# Tuning a 63-residue minibinder against Treponema pallidum peptide deformylase

Target, peptide deformylase from Treponema pallidum: MELKFLGEPCLTTVSEPVSEVDEQLRAFISGMFRVMRGAGGVGLAAPQVGRTVRVFVVDVEHHVRAFINPQITAASEEQSSYEEGCLSIPHIYERVLRPRRVSVQYLDENGKRCAVDADGILARVIQHEYDHLDGILFLDRIDEKRRDDALRRYAALRGTIR

Binder, the starting minibinder: MDEKFEELFRKIGEVADKPLDQYTEEEIQRLAPMAIELTKDPELKKELKRAYKEKFGEEVLRI

Computed backbone of the complex, before any changes:
């Protein structure tokens, strides 16, 4: 299991729901936590490791959770602005406007139906990861000029950093 | 400039393409996480993250 980077088709593909929560899925989720933590991240979606299923994980502000078949059921009108980076687009940070709060329904790693009302950083990480399941990158949430500038910076960095 | 921010701005200067006085504050904030990520010394990296939070009021959010 290895991290995928901008340019891989899996990052722009809409992910499919998981049909069964089993031991194989739990082992996959454990691998996702390992990749996320090894890369120094606080969230990871399954497409970022090359698997287009509706699963993401978070480890932020002592919230350690796996989200299987998540659905955002509500989002606040109130917006929040914050600098975001993405494990799949190294070194690129941009300020992204998102709902401050979201409500999410999901299955946990035991197949149990769960719900969370999230705010602040947790809400932001959830929305960032949820977008990955729809093939949406955080650079798709900013205006076109800023996105194009960020992509040029990323391309230049890849040529330098290898 | 406060001493605790000197190292952060020095590291930002190492990744910048021009003198820092030619950047906006927003541009500096976007460059800072890159400079922190490229810093290899783990203890210095922790200090830089702390300085970033104090300077900009936000965590470096690597998602």
């Amino acid at each position: 299991m290895e991290l995928k980077f901008l340019g891989e088709p899996c990052l722009t593909t809409v992910s499919e729901p998981v049909s069964e929560v089993d031991e194989q899925l739990r082992a996959f989720i454990s691998g996702m936590f390992r990749v996320m933590r090894g890369a120094g991240g606080v969230g990871l979606a399954a497409p970022q490791v090359g698997r287009t299923v509706r699963v993401f994980v978070v480890d932020v502000e002592h919230h350690v959770r796996a989200f299987i078949n998540p659905q955002i059921t509500a989002a606040s009108e109130e917006q929040s602005s914050y600098e975001e980076g993405c494990l799949s687009i190294p070194h690129i940070y941009e300020r992204v406007l998102r709902p401050r709060r979201v409500s999410v329904q999901y299955l946990d790693e035991n197949g149990k139906r769960c719900a969370v009302d999230a705010d602040g950083i947790l809400a932001r990480v959830i929305q960032h990861e949820y977008d990955h399941l729809d093939g949406i990158l955080f650079l798709d949430r900013i205006d076109e000029k800023r996105r194009d500038d960020a992509l040029r910076r990323y391309a230049a960095l890849r040529g330098t950093i290898r | 400039m406060d001493e605790k921010f000197e190292e952060l701005f020095r590291k930002i200067g190492e990744v910048a393409d021009k003198p820092l006085d030619q950047y906006t504050e927003e541009e500096i904030q976007r460059l800072a996480p890159m400079a922190i990520e490229l810093t290899k010394d783990p203890e210095l990296k922790k200090e830089l993250k702390r300085a970033y939070k104090e300077k900009f009021g936000e965590e470096v959010l690597r998602i």

Peptide deformylase is a metal-dependent enzyme that trims the formyl group from newly made bacterial proteins. The structures here are models, and whether each mutation helps or hurts binding is likewise a computed prediction that no experiment has checked.

## The site

The starting binder touches the target with two segments. One is its helix 2, where Gln29 and Arg30 lie near the target's Glu83, Glu94 and Arg95, while Pro33, Met34, Glu37 and Leu38 face Tyr93, His91 and Leu157. The other is the C-terminal tail, residues 58 to 63. It runs beside the target's strand 81 to 86 and pairs backbone to backbone with Val42, Gly85 and Leu87. Leu61 and Ile63 of the tail also pack against target helix residues, among them Ile121, Val125 and His128.

## Helix 2 and the tail together

The first variant puts alanine in place of Leu38 and valine in place of Leu61. It is predicted to destabilize the complex strongly, so the starting binder remains the working design. Leu38 packs on the target's His91. Leu61 packs on Tyr82, Ile121 and Arg124, and its backbone pairs with Gly85. The variant's model is too uncertain to show what replaces these contacts. Both new side chains are smaller, so lost packing is a plausible cause, but the two mutations cannot be told apart.

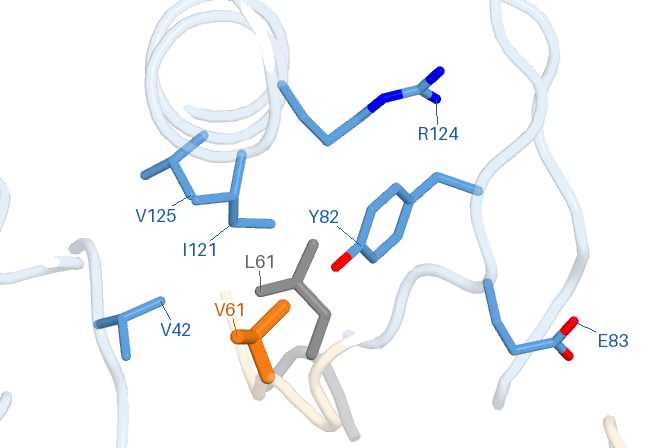
Valine (orange) in place of the binder's Leu61 (gray), with the target's Val42, Tyr82, Glu83, Ile121, Arg124 and Val125 in blue. Only one of the repeated predictions is pictured each time, with dashes for its possible hydrogen bonds; the text follows the consensus of the predictions, so the two can differ.

Next, asparagine in place of Pro33 is combined with arginine in place of Glu59. This is a far poorer predicted binder, and the working design does not change. Pro33 packs on the target's Tyr93, while Glu59 hydrogen-bonds to Tyr82 through its backbone, a contact that does not depend directly on the side chain. With no reliable placement for the variant, the contacts do not explain the size of the loss or say which mutation causes it.

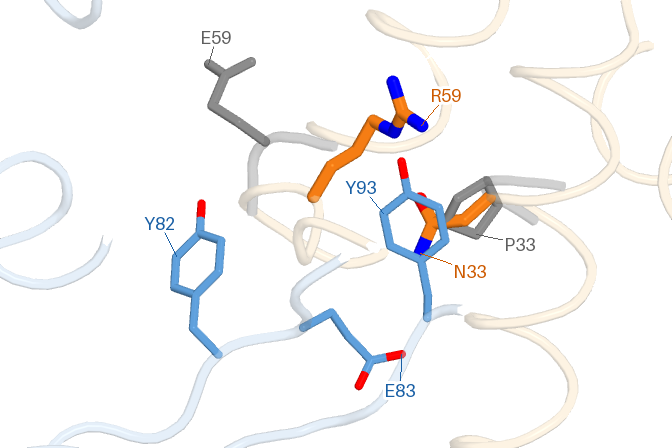
Asparagine in place of Pro33 and arginine in place of Glu59, laid onto the earlier design's pose, with the target's Tyr82, Glu83 and Tyr93.

Another pair puts tyrosine in place of Glu59 and tryptophan in place of Leu61. It is computed to be highly unfavorable, and the starting binder is kept again. The old contacts are Glu59's backbone hydrogen bond to Tyr82 and Leu61's packing and backbone pairing. What the aromatic rings do instead cannot be read from so unsure a model. Tryptophan is much larger than leucine and may simply not fit where Leu61 sits, although the tyrosine could share the blame.

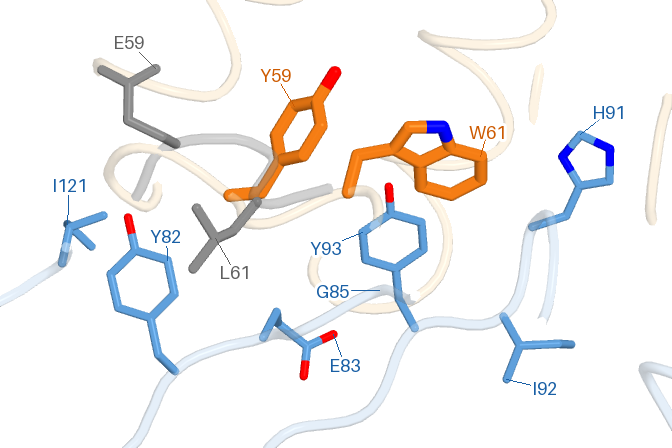
Tyrosine in place of Glu59 and tryptophan in place of Leu61, laid onto the earlier design's pose, with the target's Tyr82, Glu83, Gly85, His91, Ile92, Tyr93 and Ile121.

## Around Arg95 and Leu87 of the target

Here a single mutation puts arginine in place of Glu58, at the start of the tail. By the score it is inferior by a wide margin, and the working design stands. Glu58 packs on the target's Tyr82 and forms a salt bridge with Arg95. Arg58 keeps the packing, bridges to Glu83 instead and hydrogen-bonds to the backbone of Ser81. Elsewhere, the binder's Glu26 picks up Arg95, and Arg62 loses its packing on Gly41. A positive side chain cannot pair with Arg95 as glutamate does, which probably counts against it, yet the new contacts look like fair compensation and leave much of the drop unexplained.

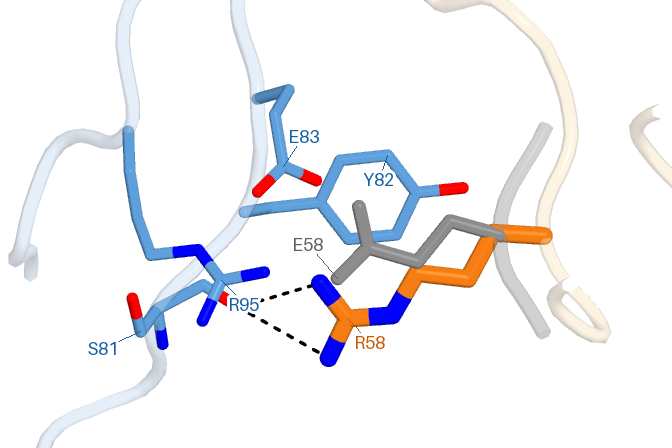
Arginine in place of Glu58, with the target's Ser81, Tyr82, Glu83 and Arg95.

The following variant has glycine in place of Pro33 and leucine in place of Arg62. It is predicted to stabilize the complex and becomes the new working design. On helix 2, Gly33 keeps only a marginal contact with the target's Tyr93. In the tail, Arg62 had hydrogen-bonded to the backbone of Ala39 and packed on Gly40, Gly41 and Leu87. Leu62 gives up the hydrogen bond, packs on Gly41, Gly85, Cys86 and Leu87, and retains the backbone pairing with Val42. Leu61 no longer packs on Arg124. A nonpolar side chain plausibly suits the surface around Leu87, but nothing here separates that effect from the glycine's.

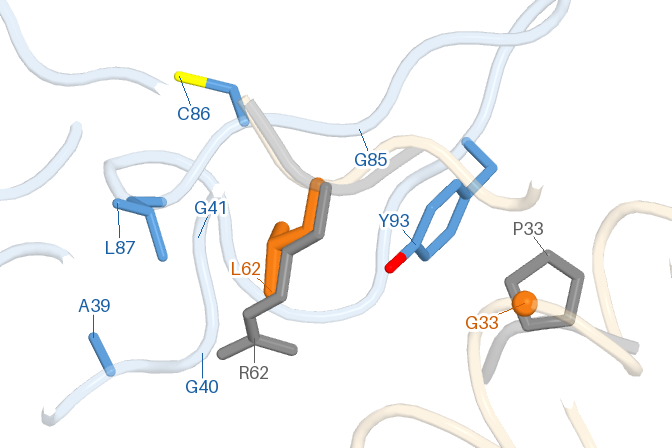
Glycine in place of Pro33 and leucine in place of Arg62, with the target's Ala39, Gly40, Gly41, Gly85, Cys86, Leu87 and Tyr93.

Glu58 comes up again, now with lysine in its place. The mutation is predicted to destabilize the complex by a large amount, and the design carrying Gly33 and Leu62 is retained. Glu58 still packs on Tyr82 and bridges to Arg95 before the change. Afterward the interface is not modelled with any confidence. Lysine, like arginine, carries the wrong charge to pair with Arg95, and that is the likeliest common thread.

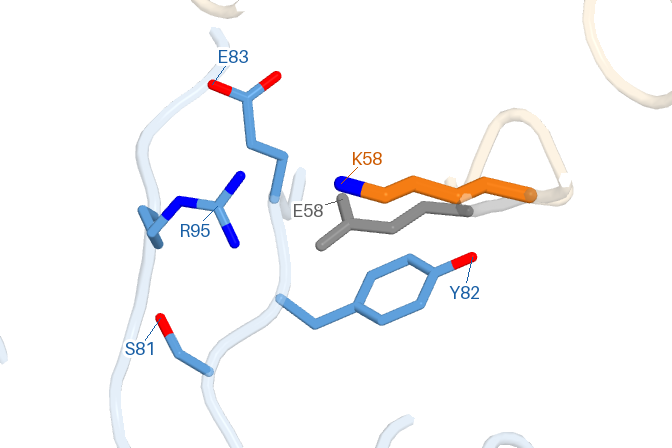
Lysine in place of Glu58, with the target's Ser81, Tyr82, Glu83 and Arg95.

## Helix 2 between Glu83 and His91 of the target

Histidine in place of Glu37 comes together with phenylalanine in place of Tyr52. The result is a much poorer predicted binder, so nothing is carried forward. Glu37, on helix 2, hydrogen-bonds to the side chains of the target's His91 and Tyr93 and to the backbone of His91. Tyr52, on helix 3, hydrogen-bonds to Glu83. Phenylalanine lacks the hydroxyl group and cannot replace that last bond, which may contribute. The new pose is too doubtful to show how His37 behaves.

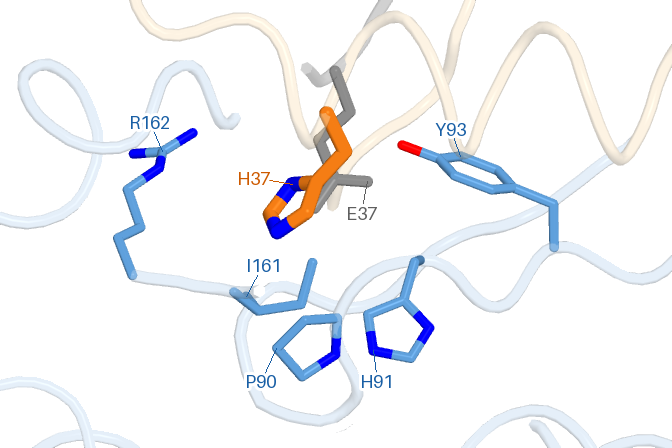
Histidine in place of Glu37, with the target's Pro90, His91, Tyr93, Ile161 and Arg162.

Alanine in place of Glu37 is then paired with valine in place of Ile63. This combination is computed to be strongly unfavorable, and the working design is unchanged. Ile63, the last residue of the tail, packs on the target's Glu84, Val125, His128 and Glu129, and its backbone pairs with Gly85 and Leu87. Alanine has no polar group with which to keep Glu37's hydrogen bonds, a likely part of the loss. Valine is only slightly smaller than isoleucine, but its share cannot be isolated, and the model gives no trustworthy new contacts.

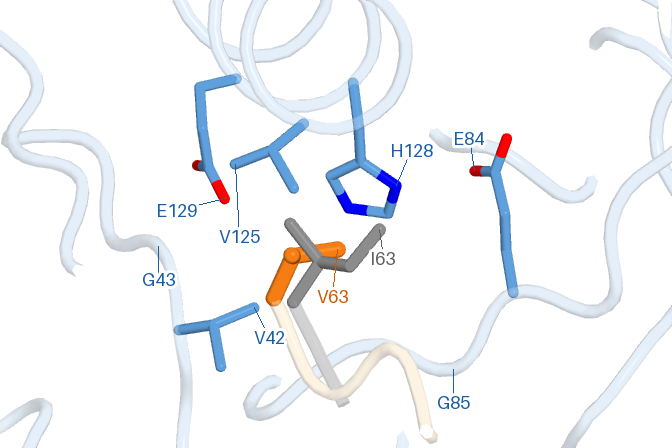
Valine in place of Ile63, with the target's Val42, Gly43, Glu84, Gly85, Val125, His128 and Glu129.

One turn and more up the helix, lysine goes in place of Arg30. It is a better predicted binder and is adopted as the working design. Arg30 packs on the target's Glu94 and forms a salt bridge with it, while sitting near two like charges, Arg146 and Arg153. Lys30 bridges to both Glu83 and Glu94, packs on Tyr93 as well, and is left near only Arg146. Pairing with two acids instead of one is a reasonable explanation, and since this mutation stands alone, the gain belongs to it.

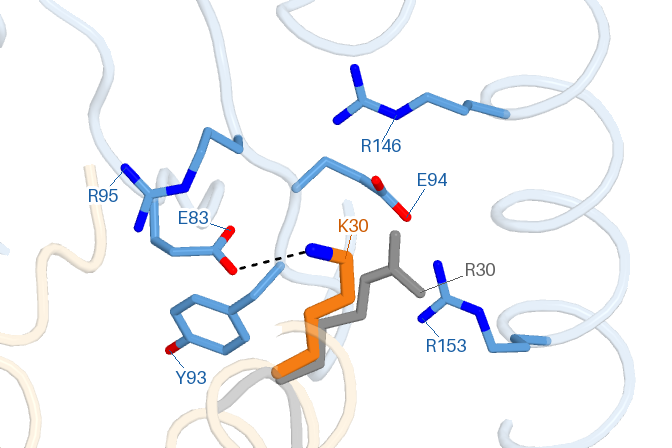
Lysine in place of Arg30, with the target's Glu83, Tyr93, Glu94, Arg95, Arg146 and Arg153.

Valine in place of Gln29 and arginine in place of Leu61 are tried together. The pair is far inferior by the score, and Lys30's design continues. Gln29 packs on the target's Glu83 and hydrogen-bonds to Arg95; Leu61 packs on Tyr82 and Ile121 and pairs with Gly85 through its backbone. The model offers no dependable view of either replacement. A charged arginine is probably a poor substitute for leucine against Ile121, though valine, which cannot hydrogen-bond through its side chain, may matter too.

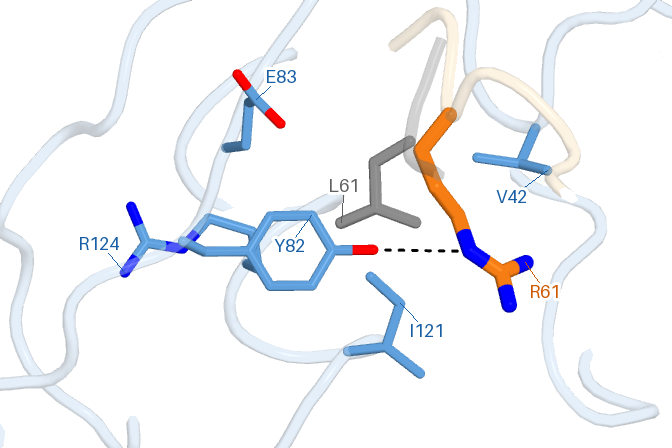
Arginine in place of Leu61, with the target's Val42, Tyr82, Glu83, Ile121 and Arg124.

Leucine in place of Glu37 is a mutation on its own. It is predicted to destabilize the complex greatly, and the working design holds. Leu37 packs on the target's Leu87 and Pro90 but loses every hydrogen bond to His91 and Tyr93. Nearby, Gln29 loses its bond to Arg95, and Lys30 loses both its bridge to Glu83 and its packing on Tyr93. Some contacts appear: Met34 packs on Arg153, and Lys45 and Lys49 hydrogen-bond to the backbones of Ala39 and Gly40. They do not make up the difference, presumably because a nonpolar side chain cannot satisfy the polar groups that Glu37 meets.

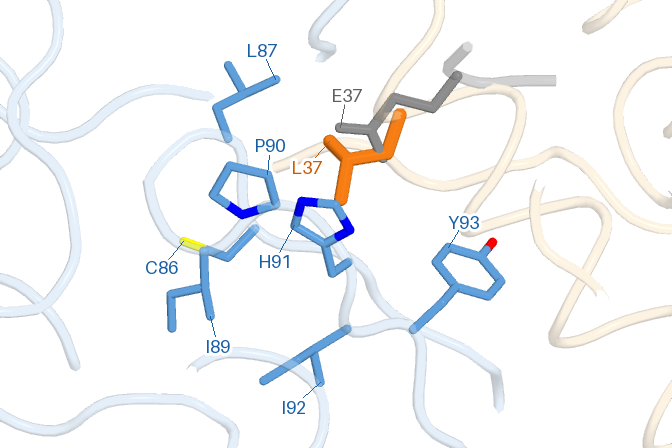
Leucine in place of Glu37, with the target's Cys86, Leu87, Ile89, Pro90, His91, Ile92 and Tyr93.

Aspartate in place of Gly33 joins tyrosine in place of Leu38. The complex is predicted to be much less stable, and neither mutation is kept. Gly33 hardly meets the target's Tyr93, and Leu38 packs on His91. Since the variant's pose is not credible enough to read, the contacts cannot say why it fares so badly or which residue is responsible.

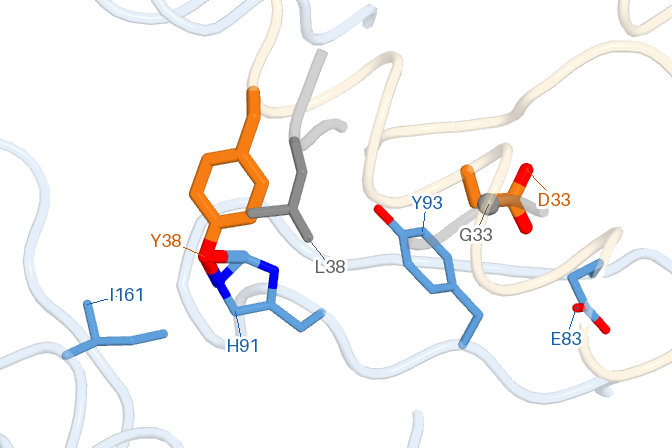
Aspartate in place of Gly33 and tyrosine in place of Leu38, with the target's Glu83, His91, Tyr93 and Ile161.

Tyrosine in place of Leu38 returns, this time beside asparagine in place of Glu37. This too is computed to be highly unfavorable, leaving the working design as it was. Tyr38 packs on the target's His91 and Ile161, so its own contacts look sound. Asn37 hydrogen-bonds to the backbone of Cys86 and loses His91 and Tyr93; its shorter side chain may not reach them. Gln29 loses its contacts with Glu83 and Arg95, and Lys30 its bridge to Glu83, while Lys45 and Lys49 again gain bonds to the backbones of Ala39 and Gly40. The two mutations remain entangled.

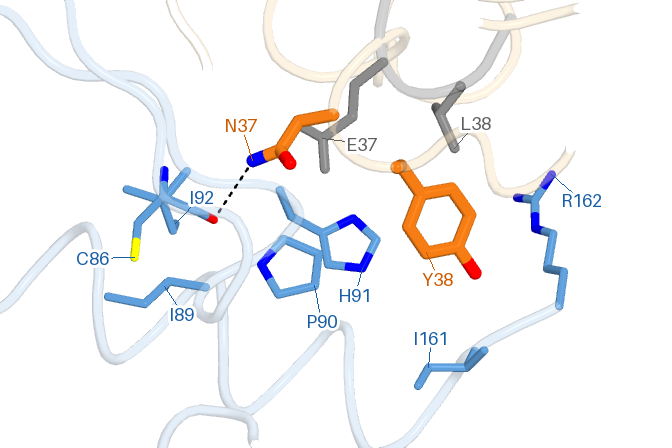
Asparagine in place of Glu37 and tyrosine in place of Leu38, with the target's Cys86, Ile89, Pro90, His91, Ile92, Ile161 and Arg162.

## The tail from Glu58 to Leu61

Glutamate in place of Arg50 is combined with proline in place of Glu59. The variant is predicted to stabilize the complex and becomes the working design. Residue 50, on helix 3, has no steady contact with the target before or after. Pro59 keeps the packing on the target's Ile121 but loses the backbone hydrogen bond to Tyr82. Next to it, Glu58 gains a hydrogen bond to the backbone of Glu83. Proline's rigidity may help hold the tail in place, but the pair is not separated, so the credit stays open.

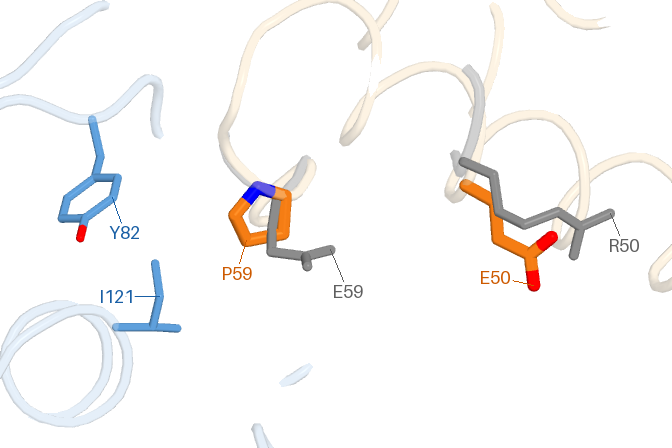
Glutamate in place of Arg50 and proline in place of Glu59, with the target's Tyr82 and Ile121.

Tyrosine in place of Leu61 is tested alone. It is a far poorer predicted binder, and Leu61 stays. Tyr61 finds plenty to touch: it packs on the target's Val42, Val60, Glu61 and Ile121, hydrogen-bonds to Glu61, and bonds to Tyr82 through its backbone. In exchange, the backbone pairing with Gly85 and the packing on Tyr82 vanish, Pro59 leaves Ile121, and Ile63 loses its pairing with Leu87 and its packing on Glu129. The bulkier ring probably shifts the tail out of its place.

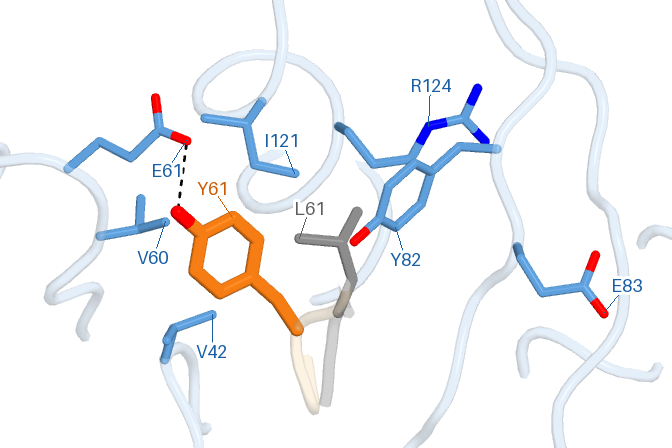
Tyrosine in place of Leu61, with the target's Val42, Val60, Glu61, Tyr82, Glu83, Ile121 and Arg124.

## Glu26, near the target's Glu83

Tyrosine in place of Glu26 is computed to be very unfavorable, and the working design remains. Glu26, on helix 2, sits near the target's Glu83, a like charge, so removing it might seem harmless. The tyrosine variant has no settled pose to explain the loss; its bulk is one possible cause.

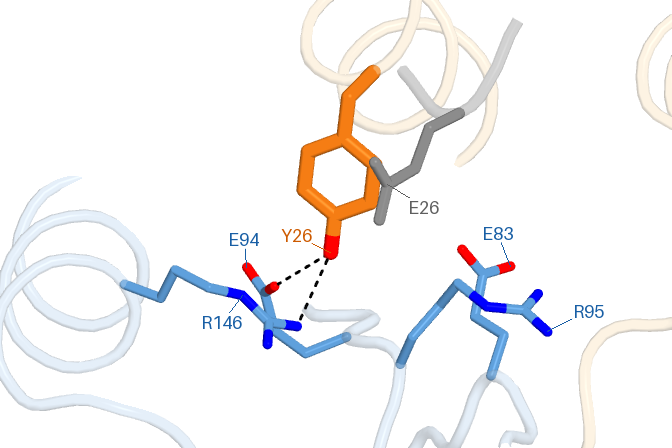
Tyrosine in place of Glu26, with the target's Glu83, Glu94, Arg95 and Arg146.

Asparagine in place of Glu26 is predicted to be neutral, about level with the working design, which is therefore kept. Asn26 has no steady contact with the target, and the nearby like charge is gone. Glu37 gains packing on Tyr93. Relieving the repulsion seems to bring little, perhaps because it was weak to begin with.

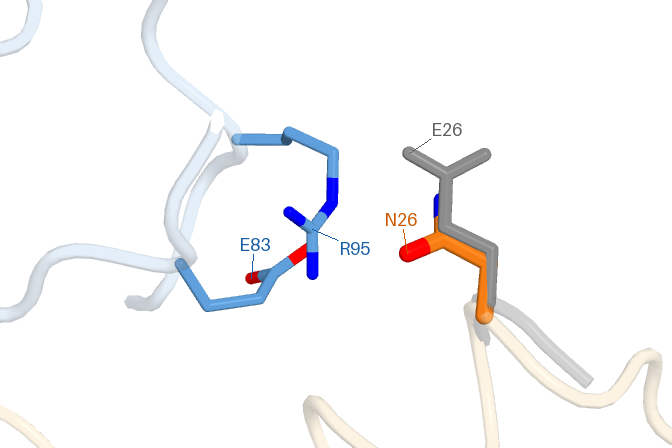
Asparagine in place of Glu26, with the target's Glu83 and Arg95.

## The final design

The best design overall is the one with Lys30, Gly33, Glu50, Pro59 and Leu62. It is predicted to bind far better than the starting binder, and its interface is modelled with confidence.

Final binder: MDEKFEELFRKIGEVADKPLDQYTEEEIQKLAGMAIELTKDPELKKELKEAYKEKFGEPVLLI

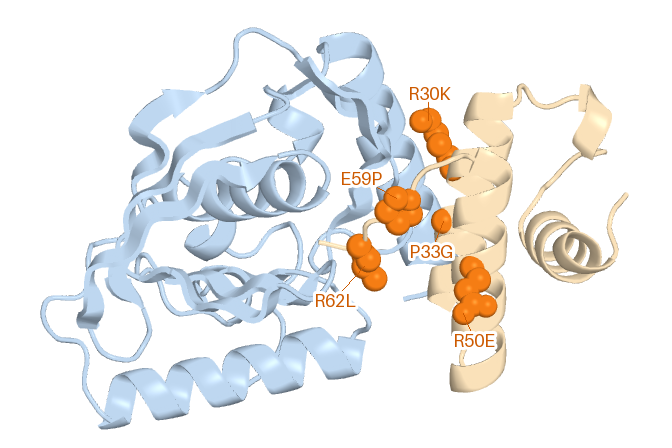
The whole final complex, with the target in pale blue, the binder in pale orange and the side chains that differ from the start as orange spheres.

## What this target wants from a binder

The predictions favor a helix that meets the target's charged and polar residues with matching groups. Position 37 calls for glutamate, which hydrogen-bonds to His91 and Tyr93. Leucine fails there alone, and histidine, alanine and asparagine fail in combinations. Position 30 favors lysine, placed to pair with Glu83 and Glu94. Position 58 favors a negative charge facing Arg95, since both arginine and lysine are heavily penalized.

In the tail, position 61 favors leucine. Tyrosine fails alone, while valine, tryptophan and arginine fail alongside other mutations, so both size and polarity seem to matter. Leucine at 62 and proline at 59 belong to improved designs, but each arrived with a partner and deserves only provisional trust. Ile63 fills its place among Val125, His128 and Glu129 well, and its one replacement, valine, was never tested alone. The tail's backbone pairing with Val42, Gly85 and Leu87 is worth protecting.

Leu38 is best left alone for now, as alanine and tyrosine appear only in losing pairs. Gln29 and Tyr52 merit the same caution. Position 33 tolerates glycine in an improved pair, whereas asparagine and aspartate appear only in poor ones. Position 26 accepts glutamate or asparagine equally, but not tyrosine. Above all, the predictions warn against counting new contacts as gains: Arg58, Leu37 and Tyr61 all make some, and all lose more than they win.